The target was dynein light chain roadblock from Opisthokonta, a small subunit of the dynein motor complex. The site took in an exposed edge of its β-sheet, the sheet's faces and the flanking helices.

Target sequence: MVDVDETIKRIQSQKGVLGVLIMDVCGRPIRSTFDDESTAQYADRLHELCEKSRNVVKDLDQTNDLSFLRMRTKNNEIIIAPDRDYLIAVVSNKST

Starting 64-residue minibinder: MSKIEIEIYAVPEESKEKVSAEAYELILLALGSKDEEQKEKLRKFLKKYGIKPIVFNFEVDDSN

In silico complex, binder last:
């Protein structure tokens, strides 16, 4: 919270990271290292993924909640983690 | 055809706030979990808070 720019720099400096997106709980972008078009697309799609994933967790056991999720596609890896009032999404190249 | 793997990690409600306060460290551990040393660090974090995965695998049609 206190130094969100430093946090983004730490994450972005990791090998293979393509970008970082921070959203509010409604899926509105707060900070992004992506261009505006990509930011809008990621925010919409990743917020929905996060909400659906939370529902899956709650459906299986109401005493649990979502901690984070990791999605691996052909070329990319995406990590989404809730941070209290925010969602942090990181897009990276899939590791070899 | 593409394959998509989704790993959904669940945490007990009583530990959620503590894990949320460490969200940046968790992200860094997940990004770095490519070798055995880094995988072990992530595993210890998950065990500390009772975080457990649910894994889904999908086949996706790449046609437009």
């Amino acid at each position: 919270m206190v130094d969100v720019d430093e946090t983004i720099k730490r994450i972005q400096s990791q090998k293979g990271v393509l970008g970082v997106l921070i959203m509010d709980v409604c899926g509105r972008p707060i900070r992004s290292t992506f261009d505006d078009e990509s930011t809008a697309q990621y925010a919409d799609r990743l917020h929905e993924l996060c909400e659906k994933s939370r529902n899956v967790v709650k459906d299986l056991d109401q005493t649990n909640d979502l901690s984070f999720l990791r999605m691996r596609t052909k070329n990319n890896e995406i990590i989404i983690a809730p941070d209290r009032d925010y969602l942090i999404a990181v897009v990276s190249n899939k590791s070899t | 055809m593409s394959k998509i793997e989704i790993e959904i990690y669940a945490v007990p409600e009583e530990s959620k706030e503590k894990v949320s306060a460490e969200a940046y460290e968790l992200i860094l551990l997940a990004l770095g979990s490519k070798d055995e040393e880094q995988k072990e660090k992530l595993r210890k974090f998950l065990k500390k808070y009772g975080i457990k995965p649910i894994v889904f695998n999908f086949e996706v049609d790449d046609s437009n």

All structures and changes in binding described here were predicted, not measured. Each trial mutated the baseline, meaning the best binder up to that point.

## Trial 1

With V11D/E13R/L31V, predicted affinity fell sharply. The binder could not be placed reliably, leaving no new contacts to read. Its Val11 had paired with target Asp65, Glu13 had formed a salt bridge with target Lys58, and Leu31 had filled a hydrophobic patch. Charge repulsion and poorer filling were both plausible causes.

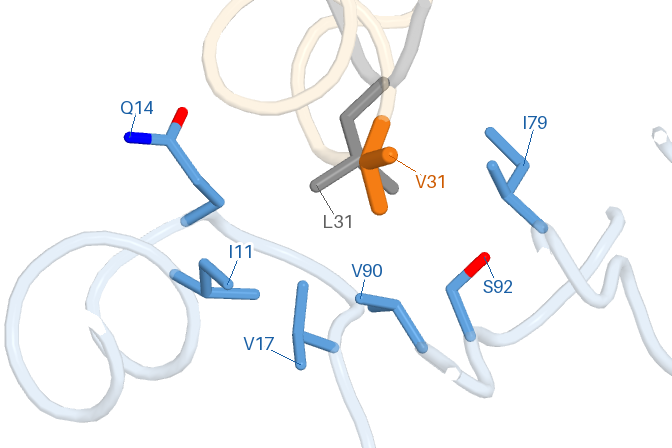
L31V, with the old side chain gray, the new one orange, and target residues including Val17, Ile79 and Val90 blue. In every panel, a dashed line is a polar contact in that particular model; a bond that most other predictions lack is treated as absent in the text.

## Trial 2

A10S/V11I/E13A was a predicted loss for binding. Binder Ile11 kept valine's contacts, but Ser10 lost touch with target Asn64, and Ala13 gave up the salt bridge to target Lys58. Binder Ile54 also left target Leu60. The backbone bonds at 11 and 13 survived, suggesting that the cost lay in side-chain contacts.

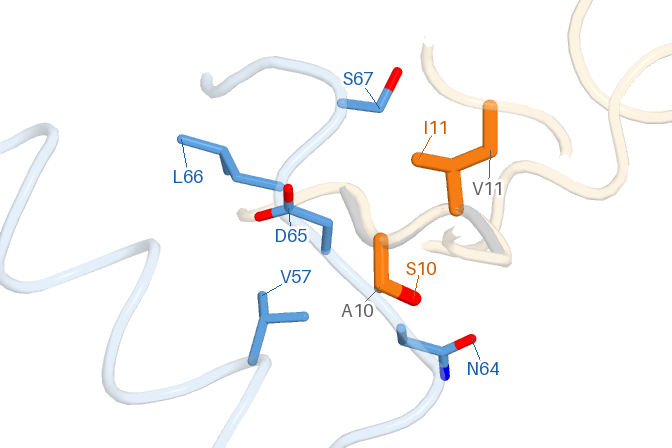
V11I and A10S beside target Val57, Asn64, Asp65 and Ser67.

## Trial 3

Predicted affinity for the M1N/E5T variant went up, and it became the baseline. Binder position 1 made no lasting contact before or after. On the first strand, Thr5 kept the backbone bond to target Arg72 but lost the salt bridge. The contacts did not explain the gain, though threonine's preference for strands may have helped.

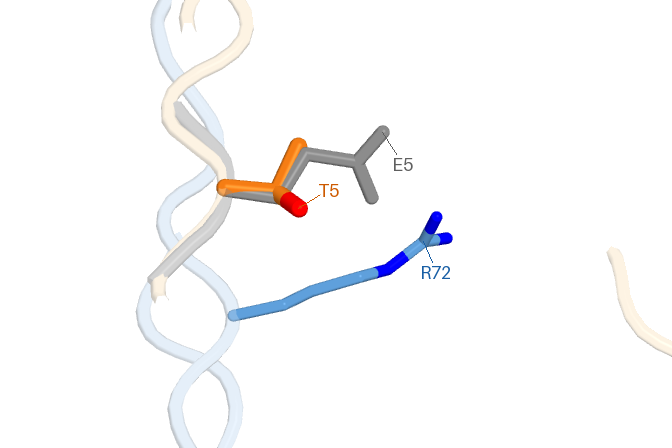
E5T beside target Arg72.

## Trial 4

With E13Q/S20G/L31F, computed affinity dropped steeply. In the binder's first helix, Phe31 left target Gln14, Val17 and Val90 for Phe68 and Arg70, as though the ring did not fit leucine's place. Binder Gly20 lost a hydrogen bond to the backbone of target Arg84 and may have loosened the helix, while Gln13 held target Lys58 by a hydrogen bond instead of a salt bridge.

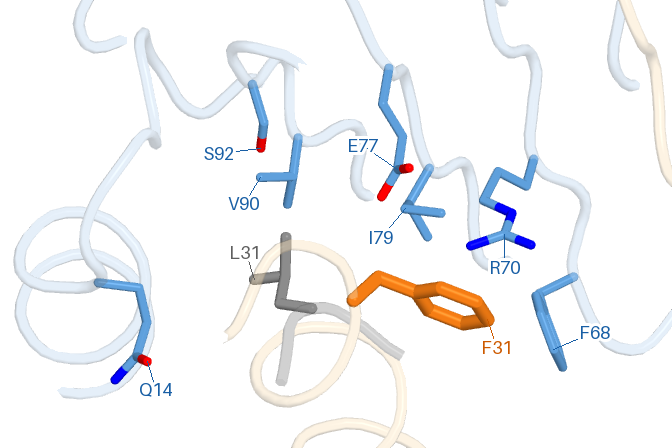
L31F among target Gln14, Phe68, Arg70, Ile79 and Val90.

## Trial 5

E13I/S20R/L28F was roughly binding-neutral in the prediction and was not kept. Binder Ile13 lost the salt bridge to target Lys58 but retained its backbone bond to target Thr63. Binder Arg20 lay against target Pro82, and Phe28 added contact with target Arg10 and Ile11. Gains and losses may have cancelled.

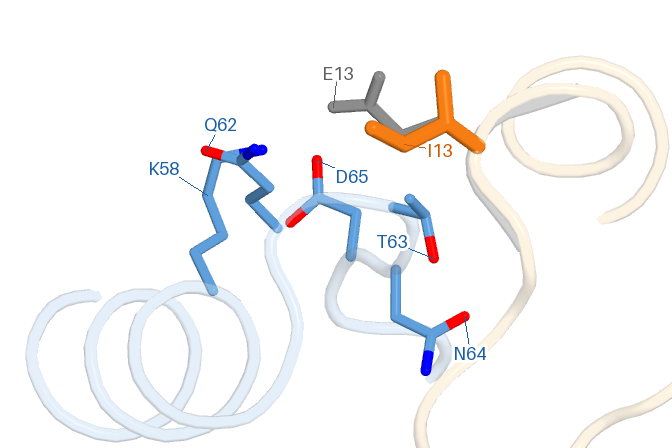
E13I near target Lys58, Thr63 and Asn64.

## Trial 6

Predicted affinity for the I4F/E7D variant went down. Binder Phe4 stayed on target Met71 and also reached Thr73. Binder Asp7 kept its backbone pairing but lost the salt bridges to target Arg70 and Arg72, probably because aspartate was too short to deliver the same charge.

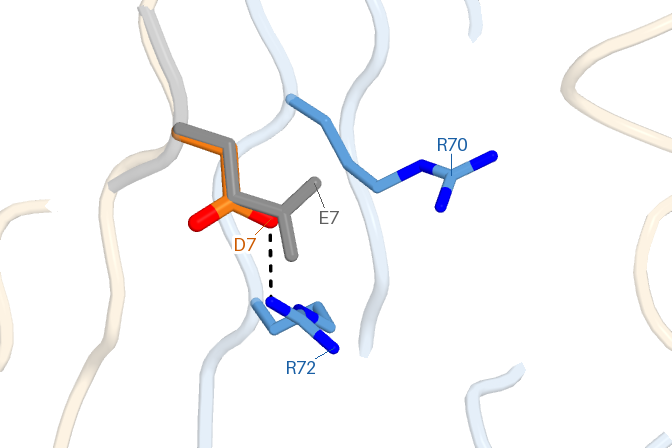
E7D beside target Arg70 and Arg72.

## Trial 7

With Y9F/V11T/E13Q, expected affinity held about steady, and the baseline stood. Each position kept its backbone bonding, binder Phe9 still met target Phe68, and Thr11 still met target Ser67. The tyrosine hydroxyl therefore looked dispensable, and threonine seemed an adequate match for valine's branched shape.

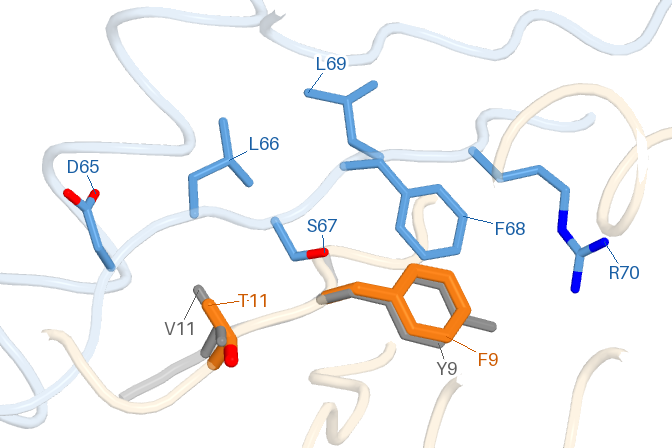
Y9F and V11T along target Asp65 through Arg70.

## Trial 8

I4L/I27A/L28M was a loss for modelled binding. From the first helix, binder Ile27 had nestled among target Ile11, Ala81, Ile88 and Val90, whereas alanine only grazed target Ile79. Underfilling that hydrophobic patch was the likeliest cost, even with binder Met28 reaching target Ile11. On the binder strand, Leu4 kept contact with target Met71, but Ile6 lost it.

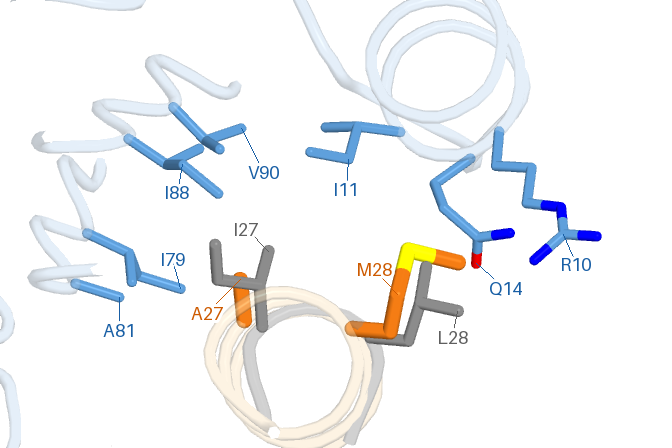
I27A and L28M facing target Ile11, Gln14, Ile79, Ala81 and Ile88.

## Trial 9

Predicted affinity for the I4L/A21F/A30E variant fell a long way. Binder Glu30 traded a backbone hydrogen bond to target Arg70 for a salt bridge, perhaps at the price of placing charge beside the hydrophobic patch. Binder Phe21 found no stable partner, and Ile6 again lost target Met71. No single mutation could be blamed.

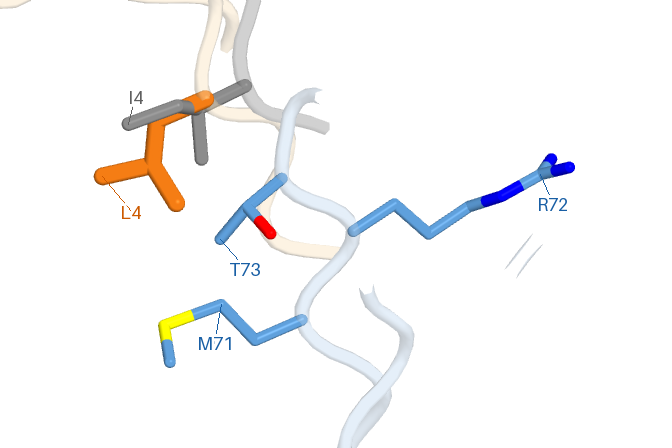
I4L beside target Met71, Arg72 and Thr73.

## Trial 10

With I6L/S20R/K44R, predicted affinity rose, and all three mutations entered the baseline. Binder Leu6 kept target Met71 and extended to Leu49. Binder Arg20 exchanged serine's bond to the target Arg84 backbone for a salt bridge with Asp65 and contact with Pro82, despite the like charge of target Arg54 nearby. Binder Arg44, in the second helix, made no lasting contact. Better hydrophobic fit and the new charge pair may both have contributed.

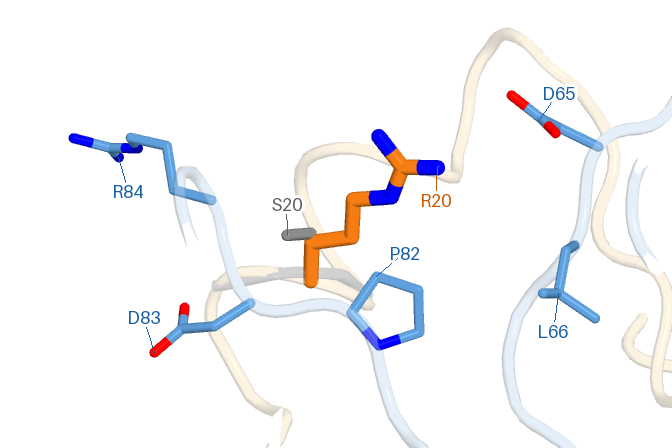
S20R near target Asp65, Pro82 and Arg84.

## Trial 11

E13Y/I54V was a computed loss for binding. Binder Tyr13 rested against target Thr63, Asn64 and Asp65 but could not keep the salt bridge to Lys58. On the binder's second strand, the smaller Val54 still touched target Leu60. Either the missing charge or the reduced bulk could have mattered.

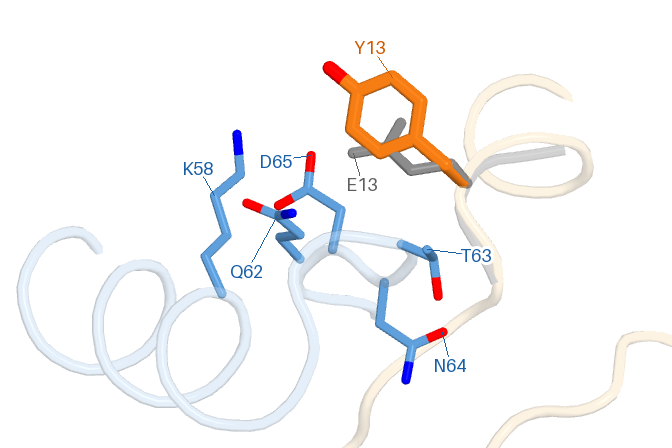
E13Y near target Lys58, Thr63, Asn64 and Asp65.

## Trial 12

Predicted affinity for the L6P/E13R variant plunged, and no dependable bound arrangement emerged. Proline lacks an amide hydrogen and restricts the backbone, so it probably distorted the binder's pairing strand. Binder Arg13 also reversed the charge that had complemented target Lys58.

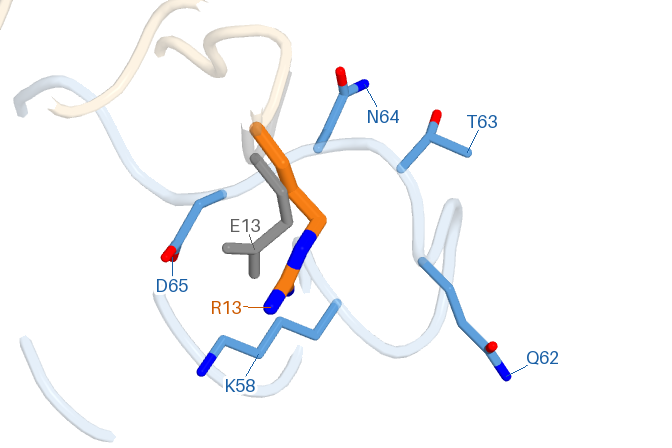
E13R with target Lys58, Thr63 and Asp65.

## Trial 13

With I27P/L28F/G32I, modelled affinity fell heavily. Binder Pro27 moved to target Phe68, while binder Phe28 and Ile32 took over the hydrophobic patch, and Arg20 switched its salt bridge from target Asp65 to Asp83. The first helix appeared to have shifted, possibly also kinked by proline.

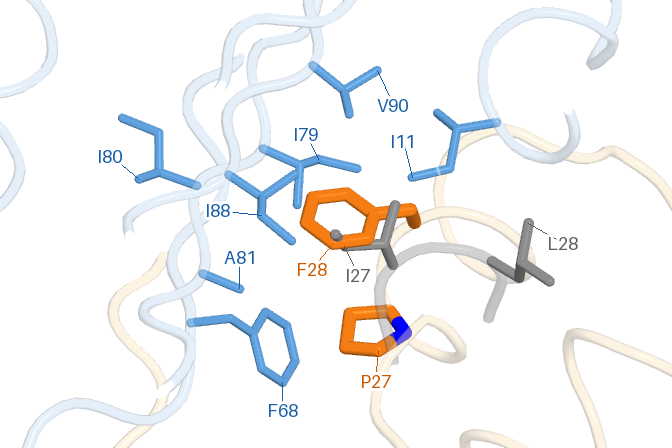
L28F and I27P among target Ile11, Phe68, Ile79, Ala81 and Ile88.

## Trial 14

I4V/L28F/G32I was a large predicted loss for binding. Binder Val4 kept contact with target Met71. Binder Phe28 again occupied the patch at target Ile79, Ala81, Ile88 and Val90, and binder Ile32 met target Gln14, Val17 and Val90. The helix thus seemed displaced even without proline.

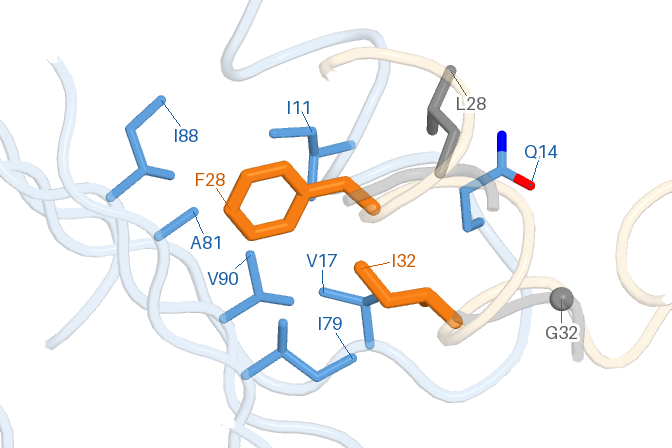
L28F and G32I against target Gln14, Val17, Ile79, Ile88 and Val90.

## Trial 15

Predicted affinity for the P12A/E13K/A23M variant declined. Binder position 12 remained peripheral, Lys13 lost the salt bridge to target Lys58, and Met23 contacted target Ala81 instead of Asp83. Binder Arg20 also parted from target Asp65. New salt bridges to target Asp83 and Arg84 apparently did not compensate.

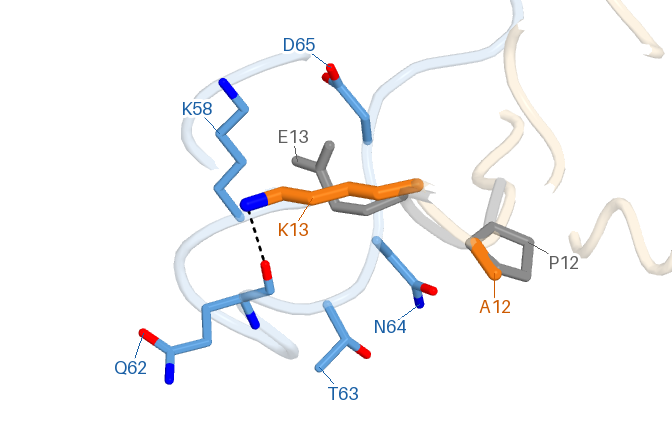
E13K and P12A near target Lys58, Gln62, Thr63 and Asn64.

## Trial 16

With only L28F/G32I, computed affinity again fell sharply, so this pair sufficed for a large loss. This time binder Phe28 lay on target Arg10 and Ile11, and Ile32 on target Gln14. Since L28F had been tolerated in different company in trial 5, added bulk at binder position 32 was the stronger suspect, though it was never tested alone.

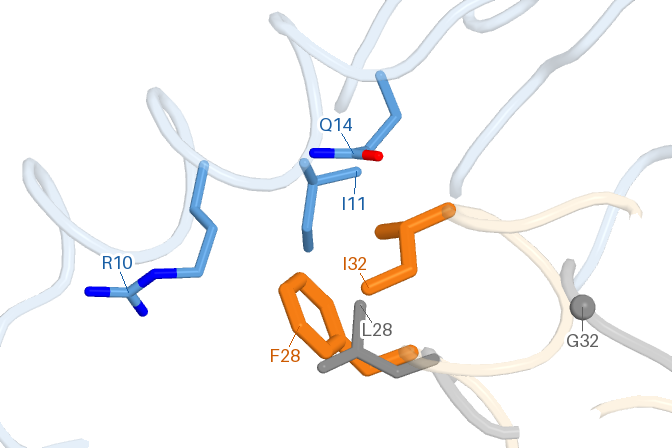
L28F and G32I beside target Arg10, Ile11 and Gln14.

## Trial 17

I8L/I27P was a severe loss for predicted binding. Binder Leu8 kept target Ser53 and Val56 and added Val57, Leu66 and Leu69. However, binder Pro27 merely skimmed target Ile79, and Arg20 lost target Asp65 and Pro82. Damage to the helix could have masked any benefit on the strand.

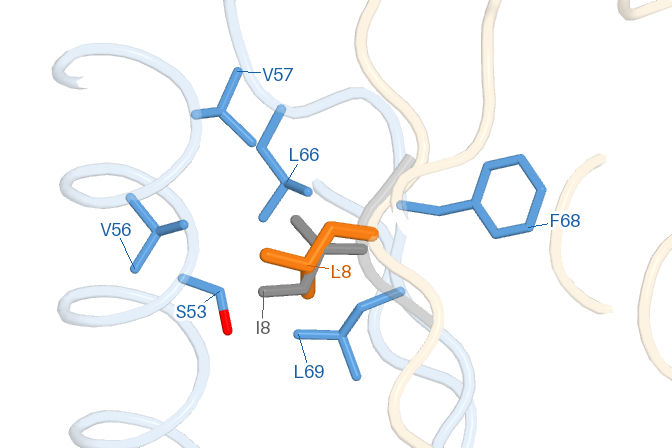
I8L among target Ser53, Val56, Val57, Leu66 and Leu69.

## Trial 18

Predicted affinity for the P12T/L26T/I27R variant went far down. Binder Thr12 stayed marginal, and Thr26 lost leucine's contact with target Phe68. Binder Arg27 left the hydrophobic patch for target Phe68 and the Ser67 backbone, consistent with a charged side chain avoiding burial.

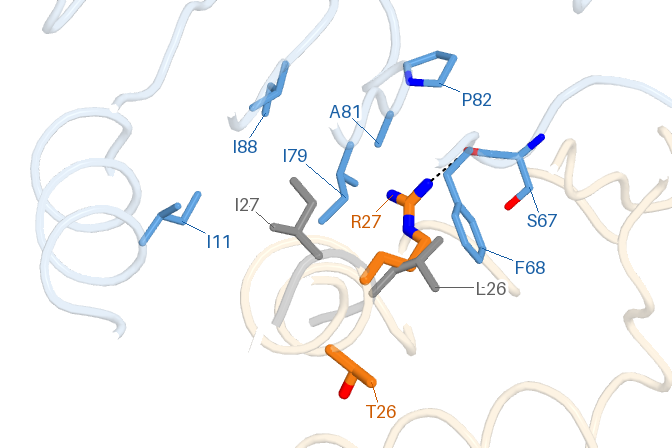
I27R and L26T near target Ile11, Ser67, Phe68, Ala81 and Ile88.

## The resulting design

The best design came from trial 10 and carried M1N/E5T/I6L/S20R/K44R. It was predicted to bind better than the start, with a confidently modelled interface.

Final sequence: NSKITLEIYAVPEESKEKVRAEAYELILLALGSKDEEQKEKLRRFLKKYGIKPIVFNFEVDDSN

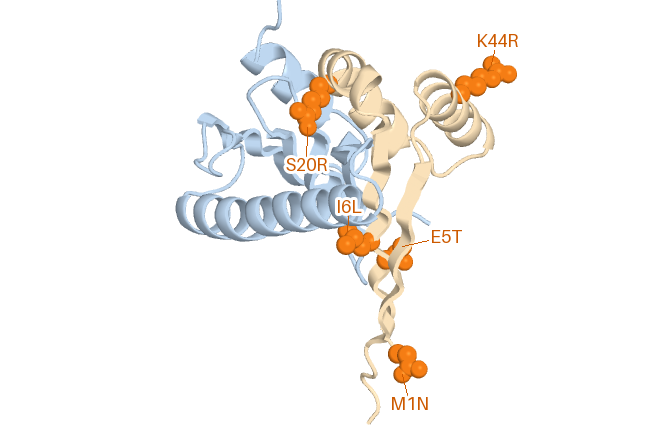
The whole final complex, with the target pale blue, the binder pale orange and side chains that differ from the start as orange spheres.

The predictions favored a binder strand pairing through positions 5, 7, 9 and 11 with the target edge from Asp65 to Arg72. On that strand, the best design had threonine at 5, leucine at 6 toward target Leu49 and Met71, and glutamate at 7, long enough to reach target Arg70 and Arg72. Tyrosine or phenylalanine served at 9, and valine or threonine at 11.

On the binder's first helix, they favored aliphatic Ile27 and Leu31 in the patch formed by target Ile11, Val17, Ile79, Ala81, Ile88 and Val90, with binder Leu26 against target Phe68. Binder Glu13 and Arg20 complemented target Lys58 and Asp65, although some variants uncharged at 13 broke even.

Because mutations came in groups, these preferences remained inferences. The predictions argued against proline within the pairing strand or first helix, positive charge at 13, a shorter acid at 7, a small or charged residue at 27, resizing Leu31, and combined bulk at 28 and 32.